Changes to an antibody Fv designed against ubiquitin conjugation factor E4 A

The target is ubiquitin conjugation factor E4 A from Protostomia, possibly just one domain: MDPPDEFLDPIMSSLMMDPVVLPSSRITVDRSTIARHLLSDQSDPFNRSPLTMDQVKRDVELKAKIDAWIKEKREEHAAKLSSEEVKSTAD

The starting Fv, with heavy (H:) and light (L:) chains each numbered sequentially: VH: EVQLQESGAELMKPGASVKISCKATGYKIKYFATEWIKQRPGHSLEWIGEIGPKYGDAYYNEKVKGKVTFTADASSNTAYMQLSSLTSEDSAVYYCARYYYDDDYWGQGTTLTVSS VL: DIELTQSPATLSVTPGDSVSLSCRASQSVSRYLHWYQQKSHESPRLLIKYASKSLSGIPSRFSGSGSGTDFTLSINSVETEDFGVYFCQQSKERPLTFGGGTKLDIK

Modelled complex:
Amino acid sequence: MDPPDEFLDPIMSSLMMDPVVLPSSRITVDRSTIARHLLSDQSDPFNRSPLTMDQVKRDVELKAKIDAWIKEKREEHAAKLSSEEVKSTAD
Amino acid sequence: EVQLQESGAELMKPGASVKISCKATGYKIKYFATEWIKQRPGHSLEWIGEIGPKYGDAYYNEKVKGKVTFTADASSNTAYMQLSSLTSEDSAVYYCARYYYDDDYWGQGTTLTVSS
Amino acid sequence: DIELTQSPATLSVTPGDSVSLSCRASQSVSRYLHWYQQKSHESPRLLIKYASKSLSGIPSRFSGSGSGTDFTLSINSVETEDFGVYFCQQSKERPLTFGGGTKLDIK
Repeated sequence: MDPPDEFLDPIMSSLMMDPVVLPSSRITVDRSTIARHLLSDQSDPFNRSPLTMDQVKRDVELKAKIDAWIKEKREEHAAKLSSEEVKSTAD
Repeated sequence: EVQLQESGAELMKPGASVKISCKATGYKIKYFATEWIKQRPGHSLEWIGEIGPKYGDAYYNEKVKGKVTFTADASSNTAYMQLSSLTSEDSAVYYCARYYYDDDYWGQGTTLTVSS
Repeated sequence: DIELTQSPATLSVTPGDSVSLSCRASQSVSRYLHWYQQKSHESPRLLIKYASKSLSGIPSRFSGSGSGTDFTLSINSVETEDFGVYFCQQSKERPLTFGGGTKLDIK
């Protein structure tokens, strides 16, 4: 699967499983990414302003888009496997 | 490698408008804030503002209200700052930057000269 | 706006001297104070973040201290490549602001 760039964590470049918005920079990252950063610096990594974990908010809209994309790609794969299975048994 | 490449020096007359470009390589500007900083000769650095990710939110220093507009273009991976109604007070070096973790990435600066 | 006042404005030293540069904030910025170096005809370079955190690639002779309103950048045994202007910058709140700078000149 090759996700759209907007679904990738801008720090880790991996698919965001729990996207959260940083209130100061307005940048969305994966929750695991910002949680690790906050262990080192209590700041927004994109402008170095103050940030604590209780201030991040889930990006519900982006999460829904990511989940829908994952479902679509899994359905496409399943349909391809079913088509290949029918073709093989017909031979 | 992350790099920010700004447009070349500008010589302008008072009252004109100018658009300074900041082309990013090594990352997509769509997913980061781009900072703009002014430095007049003999003066300190002055934060002008920033254009946030996805080109929606911009924050301007109140000192430049009505003077400056930020835009960006995803296809060219380039951010822009437009200055209007130029005066001699706008003569400065203008930097674009991206703040990040352990380091910042700064453009080389664009020298703007406004002379009557 | 949070005003940052740097002193001295100019500091003339001989290579090998140790120096301290001051930055005072008009109100508390906690630890959200950073130091930049700007050499002639160059963009600023981040030296110290969060008052005292060192950065990879920055010589260990640079160190920072302070919190709240009073901050210090120390350079232990200045080298010829260190001459330039040093700025403090706060990120506690918008607008982001810079100090007036301290010019480090060769004596």

All structures and effects on binding here are computed predictions, not measurements.

The first trial is L:R94K. The arginine hydrogen-bonds to the backbone of S24 (unprefixed residues are the target's). According to the prediction, the change leaves the binder about as good at holding the target. Lysine makes the same bond, so either long basic side chain seems to serve. The starting design remains the template, meaning the best design so far.

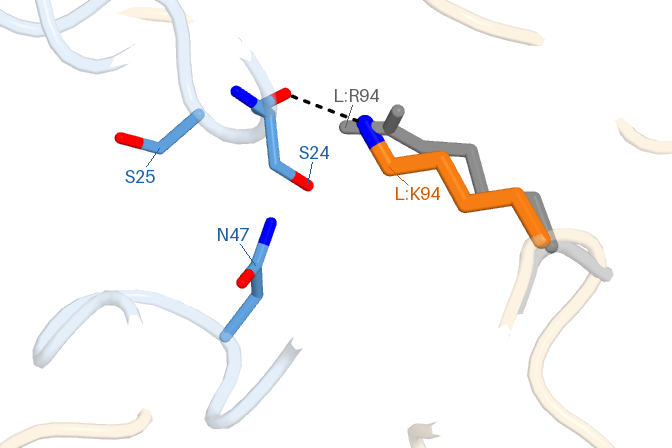
L:R94K beside S24, S25 and N47, with the old side chain gray, the new one orange and target residues blue. Each close-up shows one of several predicted models, with close polar atoms joined by dashes; some don't hold up in repeat predictions, and the text doesn't count them.

Trial 2 combines L:Y32A and L:K53R. The tyrosine hydrogen-bonds to the Q42 backbone and lies against S49 and P50, while the lysine bonds to the S40 backbone and salt-bridges D41. Should the pair be adopted, the target is expected to be held far more weakly. No reliable binding arrangement emerges, so there are no new contacts to read. Losing the ring is a plausible cause, but neither change is tested alone.

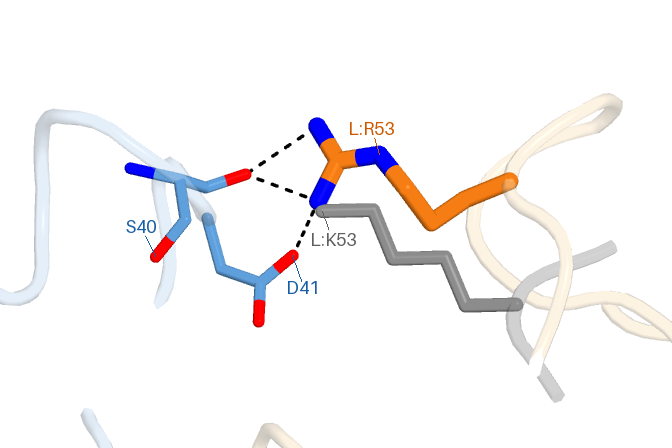
L:K53R with target S40 and D41.

Trial 3 brings H:G52L and L:K92Y. The glycine has no consistent contact, and the lysine only grazes P50. The modelled interface is likely better than the template's, and both changes carry forward. Leucine rests against R26 and tyrosine against P50. Each probably buries more surface, though the credit cannot be divided.

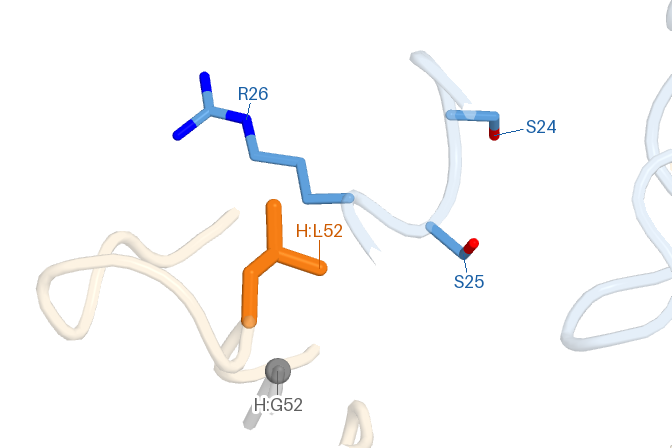
H:G52L with target S24, S25 and R26.

Trial 4, H:D104E, lengthens an acid that pairs with R48. The prediction has the binder holding on about as well, so the template stands. Glutamate keeps the salt bridge, suggesting that charge matters more than exact reach.

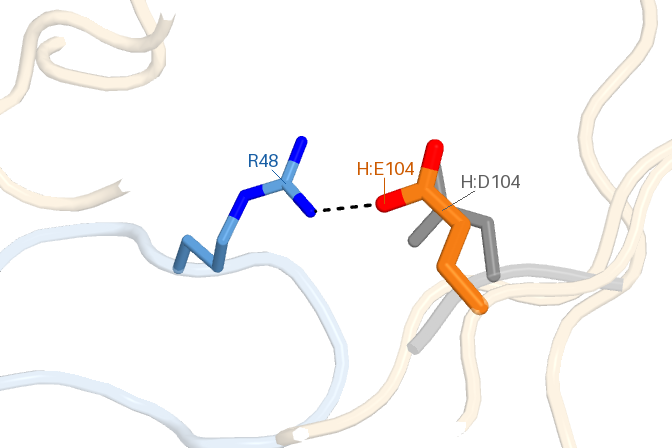
H:D104E with target R48.

Trial 5 is L:Y32W with L:R94H. The tyrosine bonds to the Q42 backbone and touches Q42, S43, S49 and P50, and the arginine bonds to the S24 backbone. With both changes, a much weaker hold is predicted. Tryptophan still meets Q42 and P50, and histidine brushes S49, but both hydrogen bonds disappear, as does the one from L:K53 to S40. Extra aromatic bulk apparently cannot make up for them.

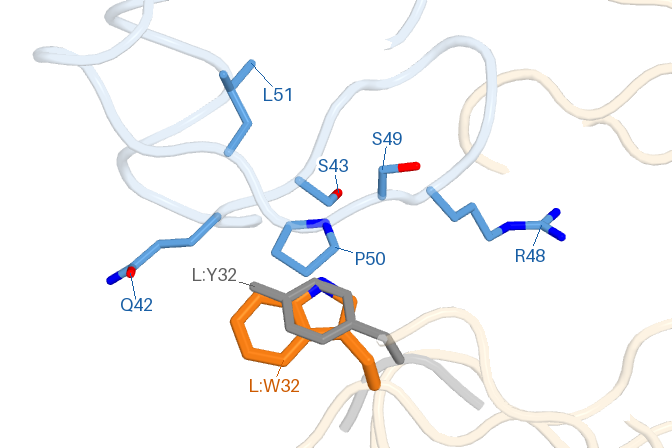
L:Y32W with target Q42, S43, R48, S49, P50 and L51.

Trial 6 introduces H:Y31E and H:Y101E. The first tyrosine leans on E6, and the second touches I11 and P45, sharing a backbone hydrogen bond with the latter. The computed interface is about equal to the template's, which is retained. H:E31 meets P10, while H:E101 keeps the P45 bond and adds others to H37 and R48. A bond between backbones needs no particular side chain, which may explain some of this tolerance.

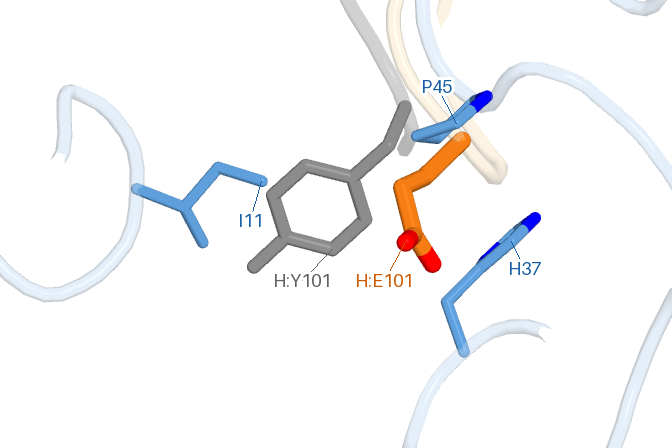
H:Y101E with target I11, H37 and P45.

Trial 7, H:L52D, replaces the leucine lying against R26. By the prediction, this makes the binder worse at holding the target. Aspartate hardly reaches S25 or R26 and forms no salt bridge with the arginine. It probably gives up nonpolar contact without finding a partner for its charge.

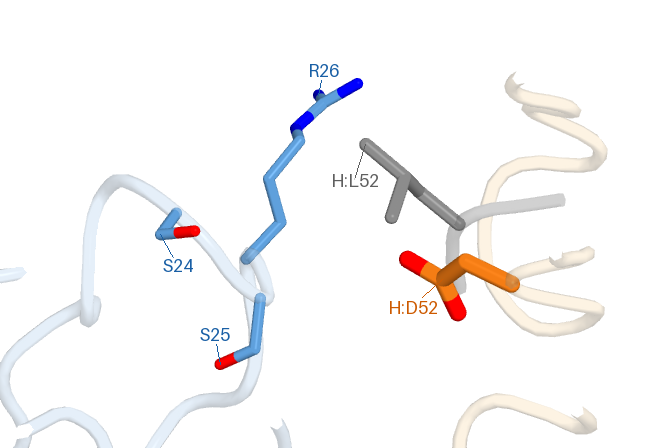
H:L52D with target S24, S25 and R26.

Trial 8 is L:R31P, at an arginine that just brushes Q42. With proline there, the target is expected to be held about as tightly, and the template is unchanged. Proline makes no lasting contact, consistent with a peripheral position, although the bond from L:K53 to S40 drops out.

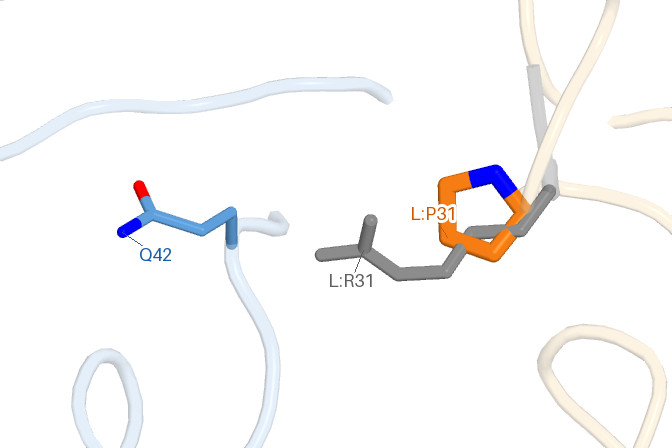
L:R31P with target Q42.

Trial 9 is H:K28S. In the current template, this lysine only skims D5. The predicted interface is roughly as good, and the template stays. Serine has no regular partner, but there was probably little to lose.

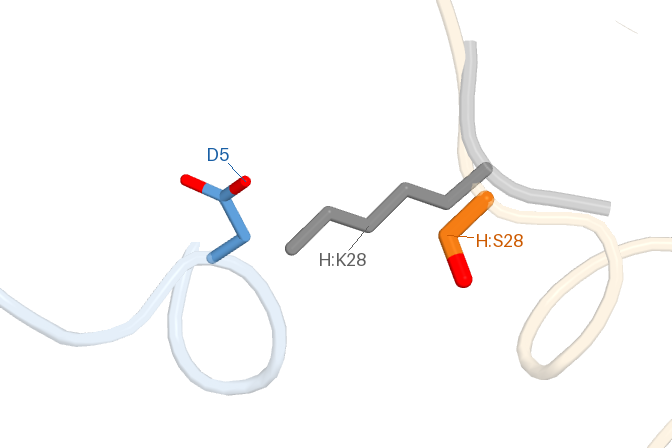
H:K28S with target D5.

Trial 10 pairs H:Y100R with L:S91A. The tyrosine sits against F46, and the serine touches R48 and hydrogen-bonds to its backbone. The prediction is a binder that holds the target less well. Arginine makes only glancing contact with P45 and R48, as does alanine with the stretch from N47 to P50. The lost ring, the lost hydroxyl or both could be responsible.

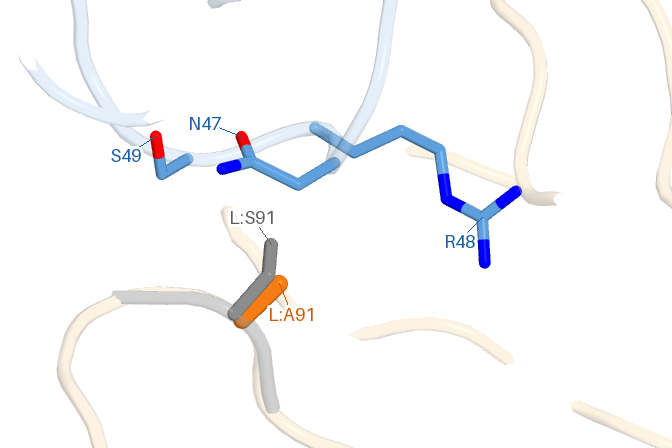
L:S91A with target N47, R48 and S49.

Trial 11 makes H:Y99L and L:R94F, replacing a tyrosine that rests on N47 and the arginine bonded to S24. Should both be adopted, the expected hold is far weaker. Leucine scarcely meets P45, F46 and R48, and phenylalanine only grazes S24 and N47. A loose fit and the missing S24 bond are plausible causes, though the trial cannot separate them.

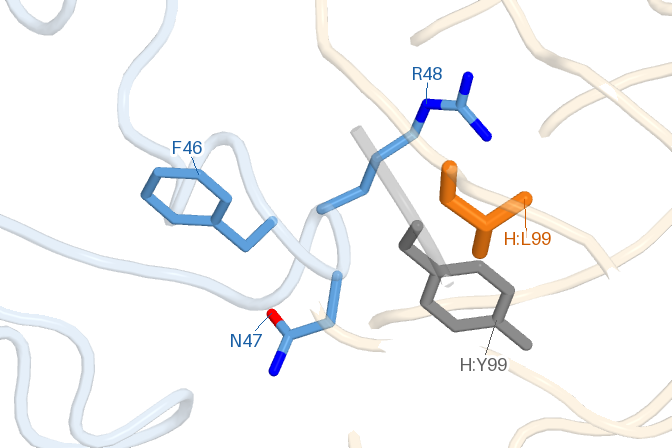
H:Y99L with target F46, N47 and R48.

Trial 12, H:Y99V, changes only that tyrosine on N47. The modelled interface likely improves on the template's, and valine is kept. It nestles against F46, N47 and R48 together, suggesting that a compact, branched, nonpolar side chain fits this loop more closely than a large ring.

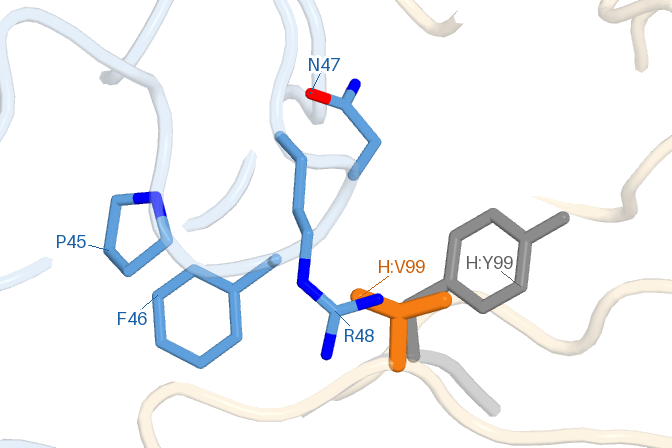
H:Y99V with target P45, F46, N47 and R48.

Trial 13 is H:A33L, at an alanine in marginal contact with I27. According to the prediction, the binder now holds the target better, so leucine joins the template. It reaches S25, F46 and N47, probably filling space that alanine leaves empty. H:L52 also gains contact with I27 and H:Y100 with I11, while H:Y101 loses its packing against P45.

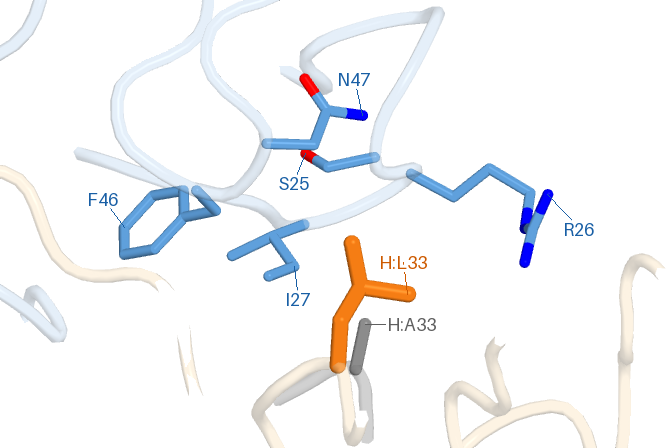
H:A33L with target S25, R26, I27, F46 and N47.

Trial 14, L:S91L, replaces the serine that touches R48 and bonds to its backbone. With this change, the target is predicted to be held much more weakly. Leucine still touches R48, but the bond is gone and the binder shifts, leaving R48 paired with H:E35 and H:E50. Taken with the alanine trial, this suggests a site suited to a small hydrogen-bond donor.

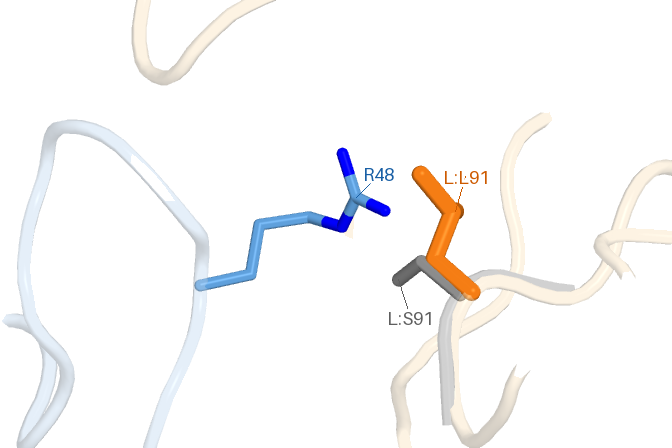
L:S91L with target R48, the old binder overlaid on the new pose.

Trial 15 is H:V99T, at the valine set against F46, N47 and R48. The computed interface is likely far worse than the template's. Threonine only grazes R48, and the binder again moves so that H:E35 and H:E50 meet that arginine. Since threonine nearly matches valine in shape, polarity is the probable problem.

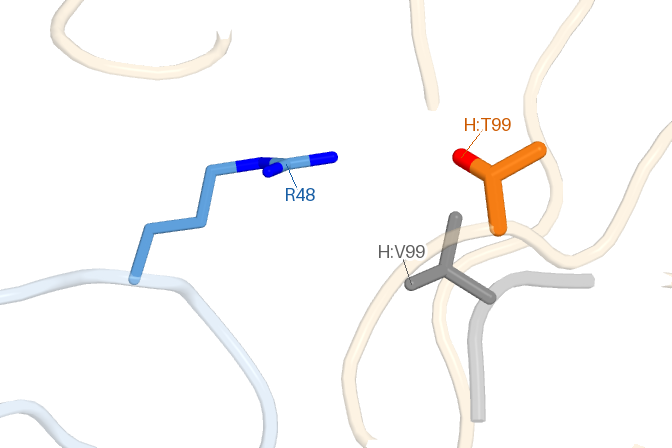
H:V99T with target R48, the old binder overlaid on the new pose.

Trial 16, H:V99N, replaces the same valine on the same three residues. The prediction makes this binder far worse at holding the target. Asparagine finds no stable contact, and the pose shifts with the same new salt bridges to R48. This supports a need for nonpolar packing here, and shows that new salt bridges need not signal improvement.

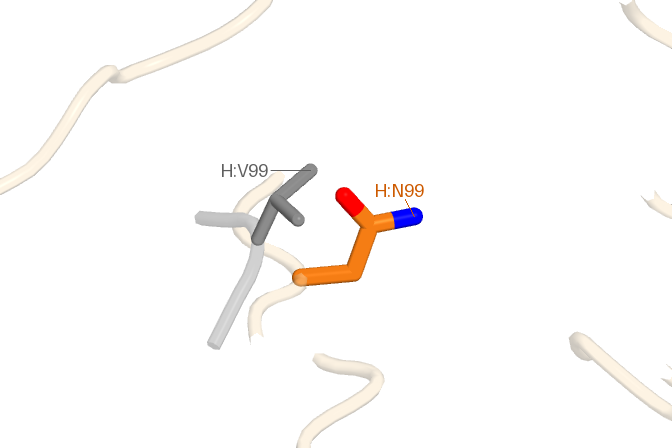
H:V99N, the old binder overlaid on the new pose, with no target residue near enough to draw.

Trial 17 is H:L52Q, at the leucine now touching R26 and I27. Should it be adopted, a weaker hold is expected. Glutamine keeps the I27 contact and bonds to the R26 backbone, but H:F32 and H:Y100 lose their contacts with P10. As with aspartate, a polar group seems a poor trade for leucine's packing against R26.

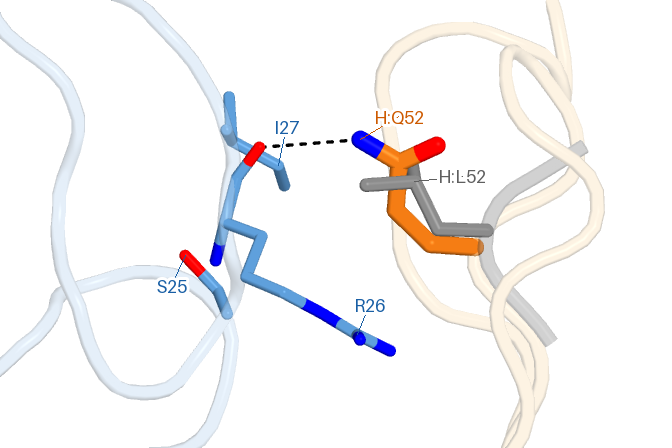
H:L52Q with target S25, R26 and I27.

The best design overall comes from trial 13 and carries H:A33L, H:G52L, H:Y99V and L:K92Y. Its interface is modelled with confidence and predicted to be far better than the starting one.

Its sequence is: VH: EVQLQESGAELMKPGASVKISCKATGYKIKYFLTEWIKQRPGHSLEWIGEILPKYGDAYYNEKVKGKVTFTADASSNTAYMQLSSLTSEDSAVYYCARVYYDDDYWGQGTTLTVSS VL: DIELTQSPATLSVTPGDSVSLSCRASQSVSRYLHWYQQKSHESPRLLIKYASKSLSGIPSRFSGSGSGTDFTLSINSVETEDFGVYFCQQSYERPLTFGGGTKLDIK

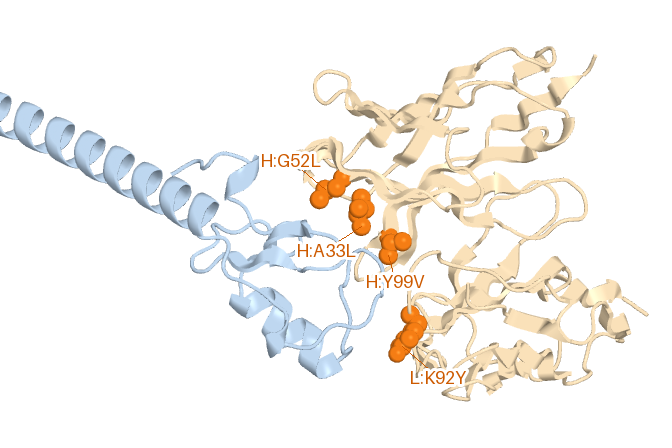
The final complex, with the target pale blue, the binder pale orange and side chains that differ from the start as orange spheres.

For this target, the predictions favor close nonpolar packing on two neighboring patches, S25 to I27 and F46 to R48. That means leucine at H:52 for the first, compact valine at H:99 for the second, and leucine at H:33 spanning both. Aromatic rings extend the contact, with H:Y100 on I11 and F46, and L:Y32 and L:Y92 on P50, although the evidence for these comes from paired changes.

They also favor keeping the polar anchors: a small hydroxyl at L:91 for the R48 backbone, either acid at H:104 for its charge, and arginine or lysine at L:94 for the S24 backbone. H:28, H:31, H:101 and L:31 tolerate the replacements tried. The predictions argue against polar side chains at H:52 and H:99 and bulk at L:91, and, less certainly, against shrinking or enlarging L:Y32 or putting a ring at L:94.